Reshaping a minibinder against ribosomal protein uS15

The starting design is a 67-residue minibinder whose two helices, joined by a short loop, lie against a mostly helical face of the small ribosomal subunit protein uS15 from Candidatus Berkelbacteria. All structures and binding effects here come from computer modelling, not from measurement.

The target sequence: MPAKNPAAKPAAKKSTPAPKKKVAPKAPVSLVEQYRTHKTDTGSTEVQIAQLTDQVEELAKHLKKHGKDQDSRRGLLMMVGKRRRLLNYLKKSNEDRYKEVVVDLKLRK

The starting binder: NAELEAEYRRLSREWVEIADALIDLMNKIAAGESEDEEEDNRRVDRYRSQLEAIDARLDELGAELAQ

Predicted structure:
């Protein structure tokens, strides 16, 4: 039994700690993640608020029947937070449009 | 583990009830019907914190019940 490849696992572990990540993600792309509702669109802030309002109500109805759905629970909290931020932004930046959205939300239901 | 299952169901119902109250409050604020937006916004933050805490407990209970 002499011959056995000395198992020269060649290499073995060249464990390369290859760290070449640039640290800085202060790329504008981070800011763009805000719009990653990603198919949305064109709509302005007002359209996003209206869509989130509908989605929140639909998801809340879903959760009354399916309270174990944890992904939906997290989605609801996230949408509620986003809608609140968009409404606050609109109120500070354009109160006339904010008032229009408020009336429109009442008219939708 | 009947106690764990009962607590899971109770917390799931409580989560949904608090979420419903949160949505109502946010709809009231969005409709411009809030008489004190600063206080109502604090109530929103409190509801969200309660929901996050219950959600974390539901995750723990669900993992224990699945074992």

The binder's W15, L22, I23, M26 and L51 meet a hydrophobic stretch of the target made of V56, L63, L76, L77 and V80. Around it, acidic binder residues form salt bridges with target lysines and arginines. Each round makes one or more swaps in the reference, the best design so far.

What happens with A30G, which strips the methyl group from a first-helix alanine grazing the target's R83, L87, V102 and L105? It comes out behind in the prediction, and the binder cannot be placed reliably. Glycine's flexibility may loosen the end of the helix.

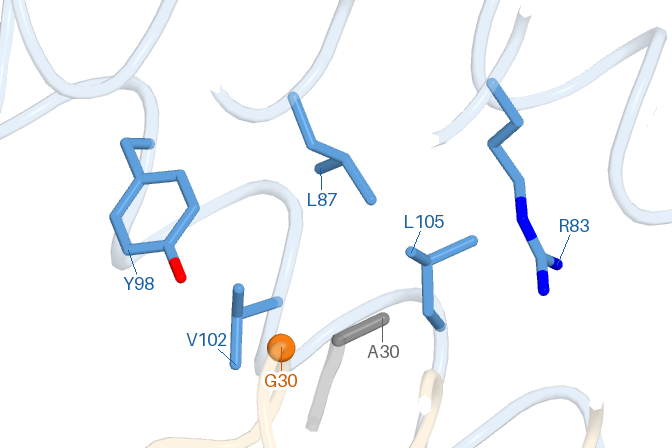
A30G near target R83, L87, Y98, V102 and L105, with the old side chain gray, the new one orange and target residues blue. Dashes in these pictures mark polar contacts in a single prediction; the discussion ignores those that don't recur across predictions.

How about D20E+A30V+E37M+L58Q? Besides A30, this changes D20 and E37, which pair with the target's K64 and K91, and L58, which rests on its R73. The prediction puts this variant behind. Its placement is uncertain, though losing the charge at position 37 is a plausible cost.

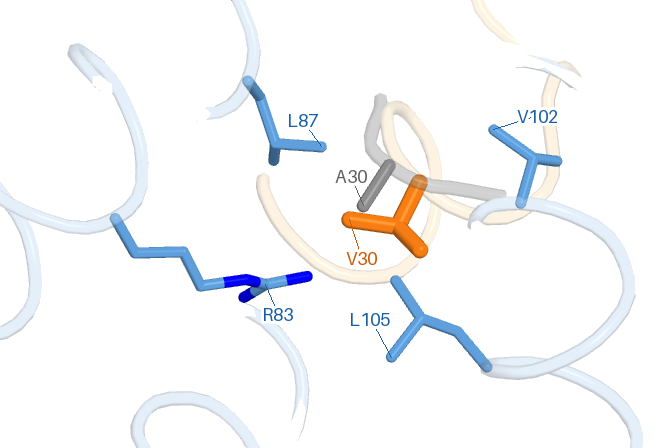
A30V overlaid on the reference pose, with target R83, L87, V102 and L105.

What does V16A+I23L+R48V+L58H do? V16, I23 and L58 lean on the target's K64, V56 and R73 respectively, while R48 sits near the target's similarly charged R84. This round comes out behind, with no dependable structure to show which swap matters.

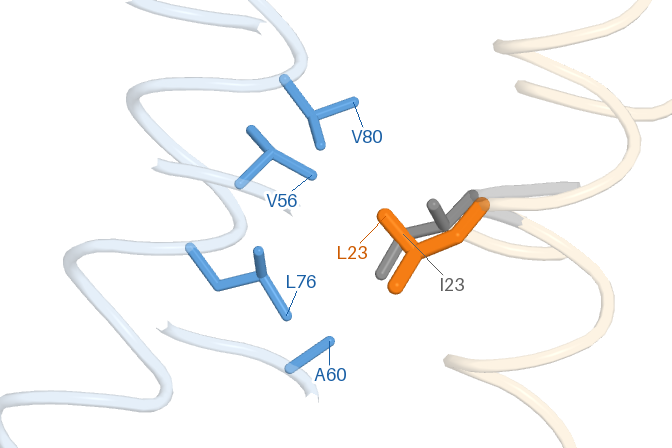
I23L overlaid on the reference pose, with target V56, A60, L76 and V80.

How does L22F fare, enlarging a first-helix leucine that touches the target's V80? It falls behind in the prediction. No clear binding arrangement emerges, but the ring may suit this spot less well than the smaller leucine.

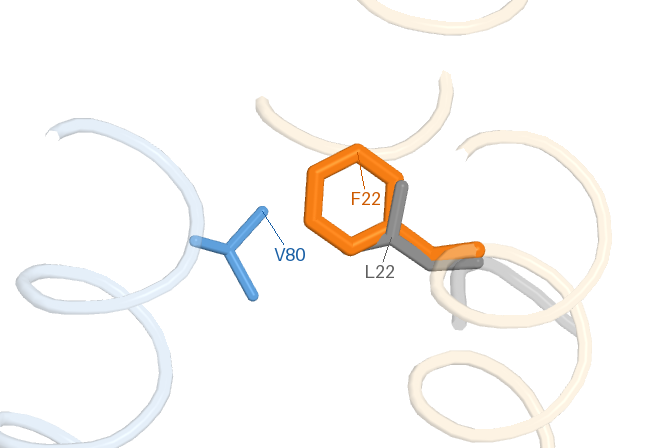
L22F beside target V80.

And L22F+N27R+A30V+E52Q? Along with L22 and A30, this replaces N27, hydrogen bonded to the target's R83, and E52, which skims its L77. The variant comes out far behind and has no trustworthy placement. The added swaps seem to compound the cost of L22F, perhaps by making the binder more positive against a basic surface.

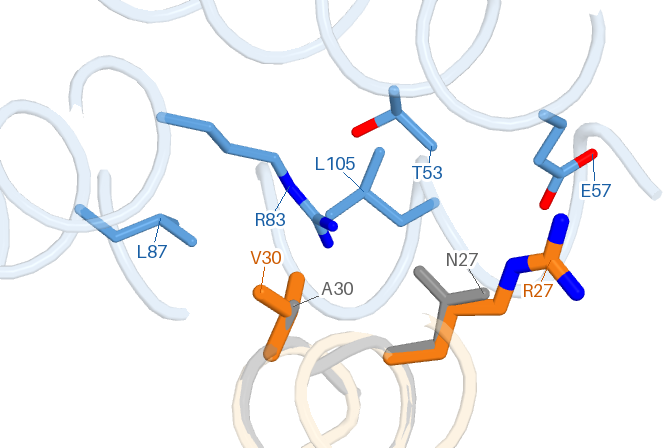
A30V and N27R overlaid on the reference pose, with target T53, E57, R83, L87 and L105.

What about R9D, which reverses the charge of a first-helix residue that has no lasting contact with the target? It comes out far ahead in the prediction and becomes the reference. D9 forms a salt bridge with K68 in a target loop. The likely reason for the gain is that a positive charge near this lysine gives way to one that attracts it.

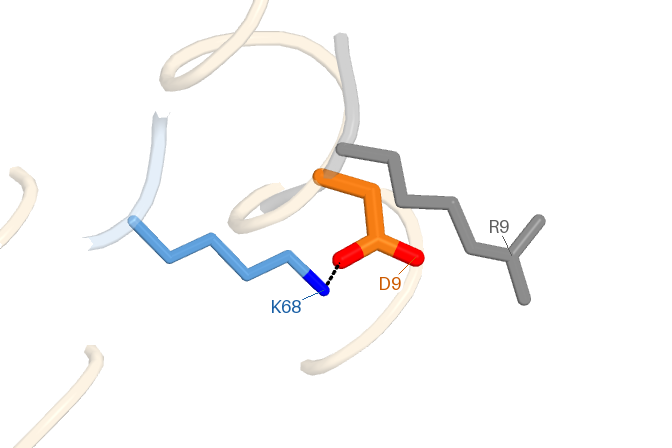
R9D beside target K68.

With D9 carried forward, where does Y8L+L22F+D45E+L51T land? Y8 lies against the target's K68, L22 now only brushes its V80, D45 pairs with its R84, and L51 meets its L77. The prediction places this set far behind. L8 and T51 keep their partners and F22 reaches target L77 and V80, but E45 loses the salt bridge. That loss may contribute, as may L22F, already unfavorable alone.

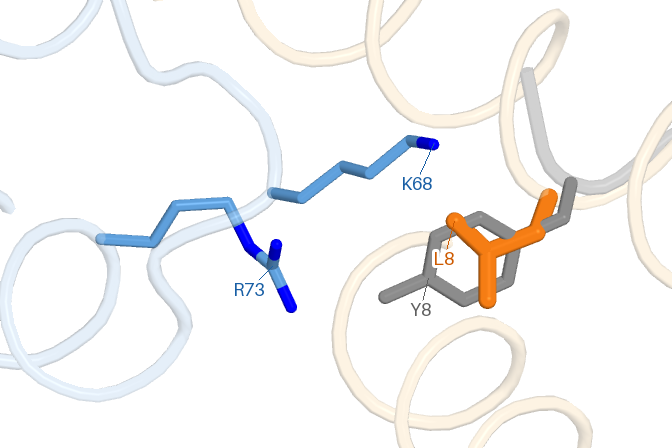
Y8L with target K68 and R73.

What comes of V16W+E33D+E37D+D55S? V16 nestles against the target's L63 and K64, the loop residue E33 touches its K106, and E37 and D55 pair with its K91 and R73. This variant ends up far behind. Its position on the target is unresolved, so crowding by tryptophan and the shorter reach of the aspartates are only possible explanations.

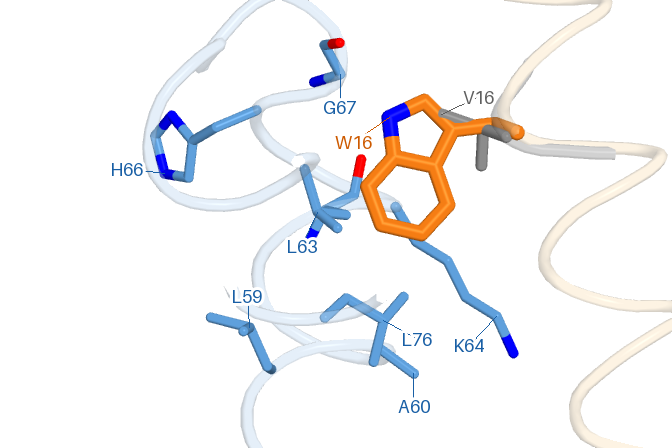
V16W overlaid on the reference pose, with target L59, A60, L63, K64, H66, G67 and L76.

How does V16A+N41Q+S49A+A53S compare? V16 touches the target's L63 and K64, and on the second helix N41 hydrogen bonds to the target's R84, while S49 and A53 have no regular partner. It comes out far behind in the prediction. Q41 keeps the hydrogen bond and positions 49 and 53 stay free, but A16 loses valine's contacts. The missing packing is a natural suspect, though it is never tested alone.

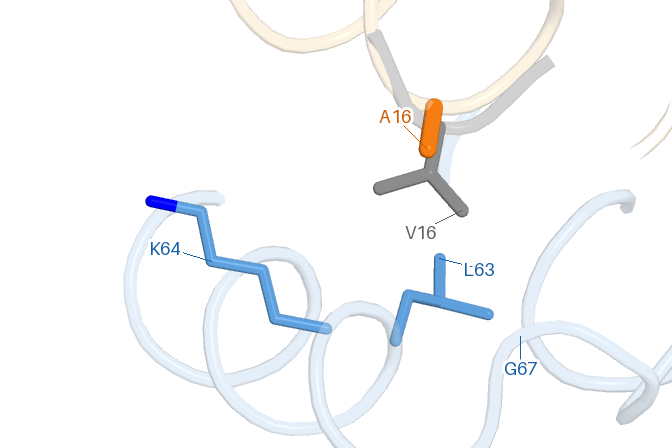
V16A with target L63, K64 and G67.

What is the effect of D20E+E33D+E37S+V44M? D20 and E37 form salt bridges with the target's K64 and K91, while E33 and V44 touch its K106 and R84. The result is far behind the reference. E20 and M44 keep their partners, and L22 and M26 gain packing against target V80 and R83, but D33 and S37 let go. The extra packing apparently cannot replace those lysine contacts.

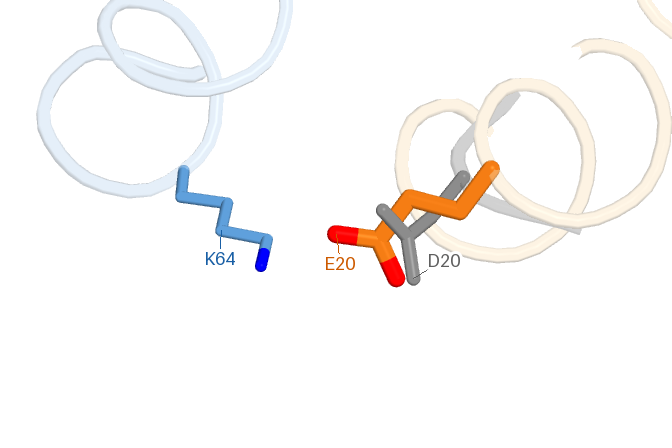
D20E beside target K64.

Does anything change with G62A, late in the second helix and without a stable target contact? The two designs come out about level, so the reference stays. Alanine generally suits helices better than glycine, but it gains no contact here.

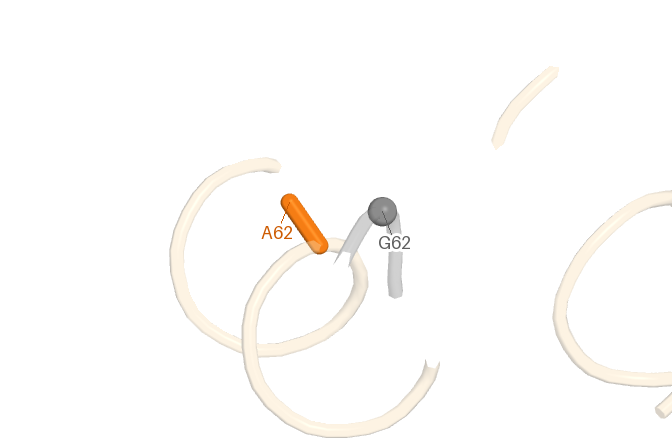
G62A, with no target residue near enough to draw.

What follows from G32K+E37K+D45E+L58F? G32 in the loop and L58 lightly touch the target's V102 and R73, and E37 and D45 pair with its K91 and R84. The prediction leaves this variant far behind, without a reliable placement. New lysines probably sit poorly against this basic face, especially opposite target K91.

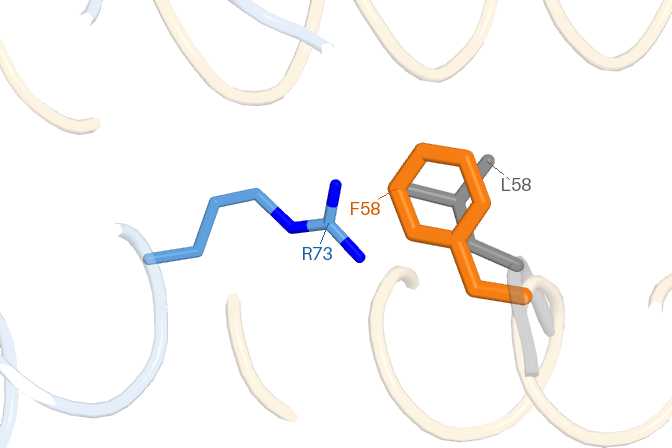
L58F overlaid on the reference pose, with target R73.

Where does A30E+R48Q+S49A+D55S end up? A30 grazes the patch around the target's R83, R48 sits close to its R84, S49 has no steady partner, and D55 pairs with target R73. This round comes out far ahead in the prediction, and all four swaps enter the reference.

E30 makes a salt bridge with the target's R83 and lies against its L87 and V102. Q48 hydrogen bonds to target R84, and S55 to target R73. Elsewhere, Y8 gains a hydrogen bond to target Q70 and D59 a salt bridge to target R73, while I23 loses contact with target L76 and N27 its bond to target R83. The new charge pair at 30 and relief of repulsion at 48 are plausible causes, but neither is isolated.

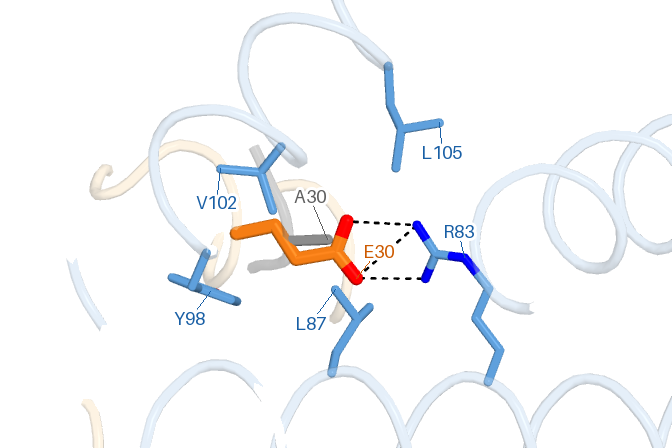
A30E with target R83, L87, Y98, V102 and L105.

What if D45N removes the charge that pairs with the target's R84? The prediction is roughly a tie, and the reference keeps D45. N45 hydrogen bonds to the same arginine, suggesting that a neutral polar group of similar length can serve here.

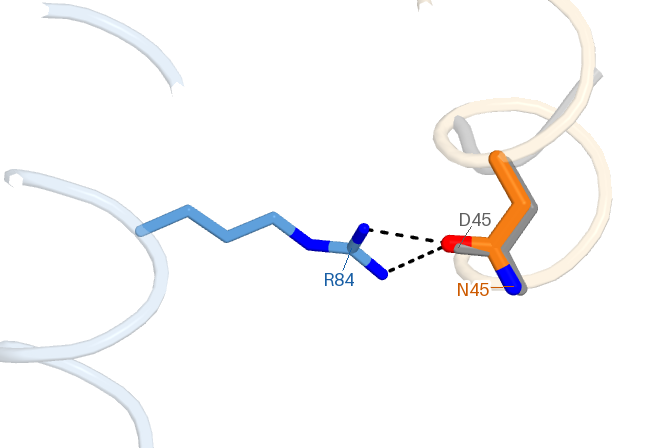
D45N beside target R84.

How does I23F do, replacing a first-helix isoleucine that rests on the target's V56? It comes out behind. F23 spreads across target V56, A60, L76 and V80, but V16 loses its hold on target L63 and K64. The ring may gain its own contacts by shifting the neighboring stretch of helix.

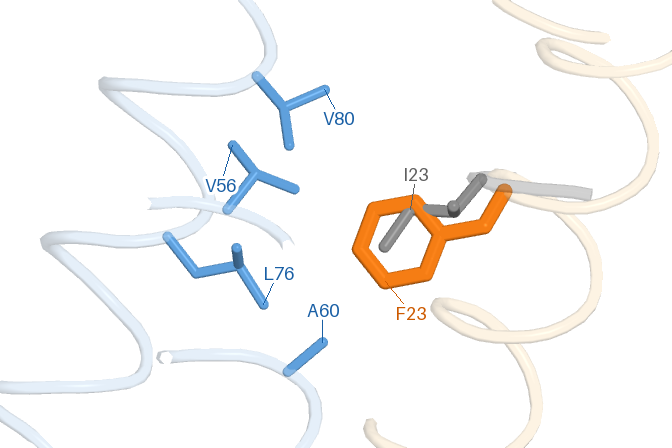
I23F with target V56, A60, L76 and V80.

What about S12P+E37L+L51F+L58A? S12 hydrogen bonds to the target's Q70, E37 pairs with its K91, and L51 and L58 lie against its L77 and R73. This variant lands far behind in the prediction, with no settled binding arrangement. Proline may disrupt the first helix and leucine cannot keep a salt bridge, but the effects cannot be separated.

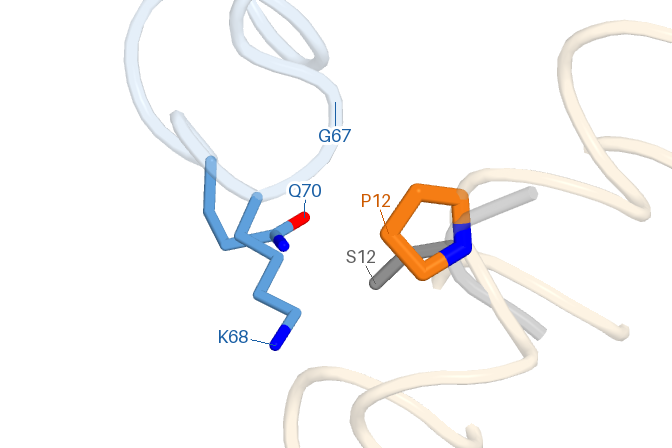
S12P overlaid on the reference pose, with target G67, K68 and Q70.

The best design overall carries R9D+A30E+R48Q+S49A+D55S. It comes out far ahead of the start in the prediction, with a confidently modelled interface.

Its sequence: NAELEAEYDRLSREWVEIADALIDLMNKIEAGESEDEEEDNRRVDRYQAQLEAISARLDELGAELAQ

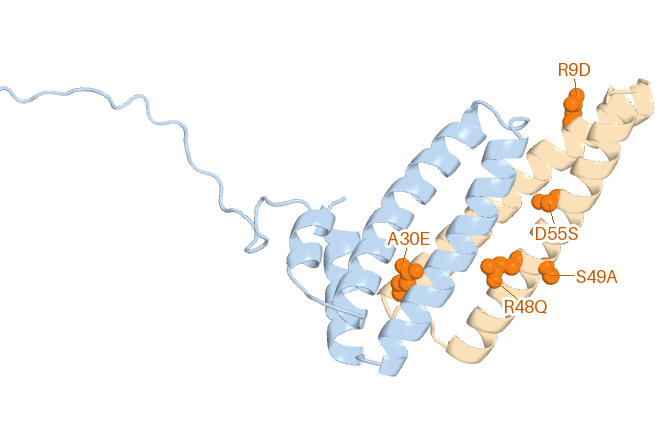
The final complex, with the target pale blue, the binder pale orange and side chains that differ from the start as orange spheres.

The predictions favor a binder that surrounds a hydrophobic center with acidic and polar partners for the target's positive charges. Binder D9, D20, E30, E33 and E37 pair with target K68, K64, R83, K106 and K91 respectively, and D59 with target R73 and R74. D9 has the clearest support because it is tested alone. Around the target's R84, the favored design offers N41, D45 and Q48, with asparagine doing about as well at 45. Binder Y8 and S12 hydrogen bond to target Q70, and S55 to target R73.

For packing, the predictions favor keeping the binder's W15, V16, I23, M26, V44, L51 and L58. They disfavor phenylalanine at 22 or 23 and glycine at 30. Less directly, since these swaps come in groups, they also argue against resizing V16, replacing E37, putting proline in a helix or adding positive charge near this already basic surface.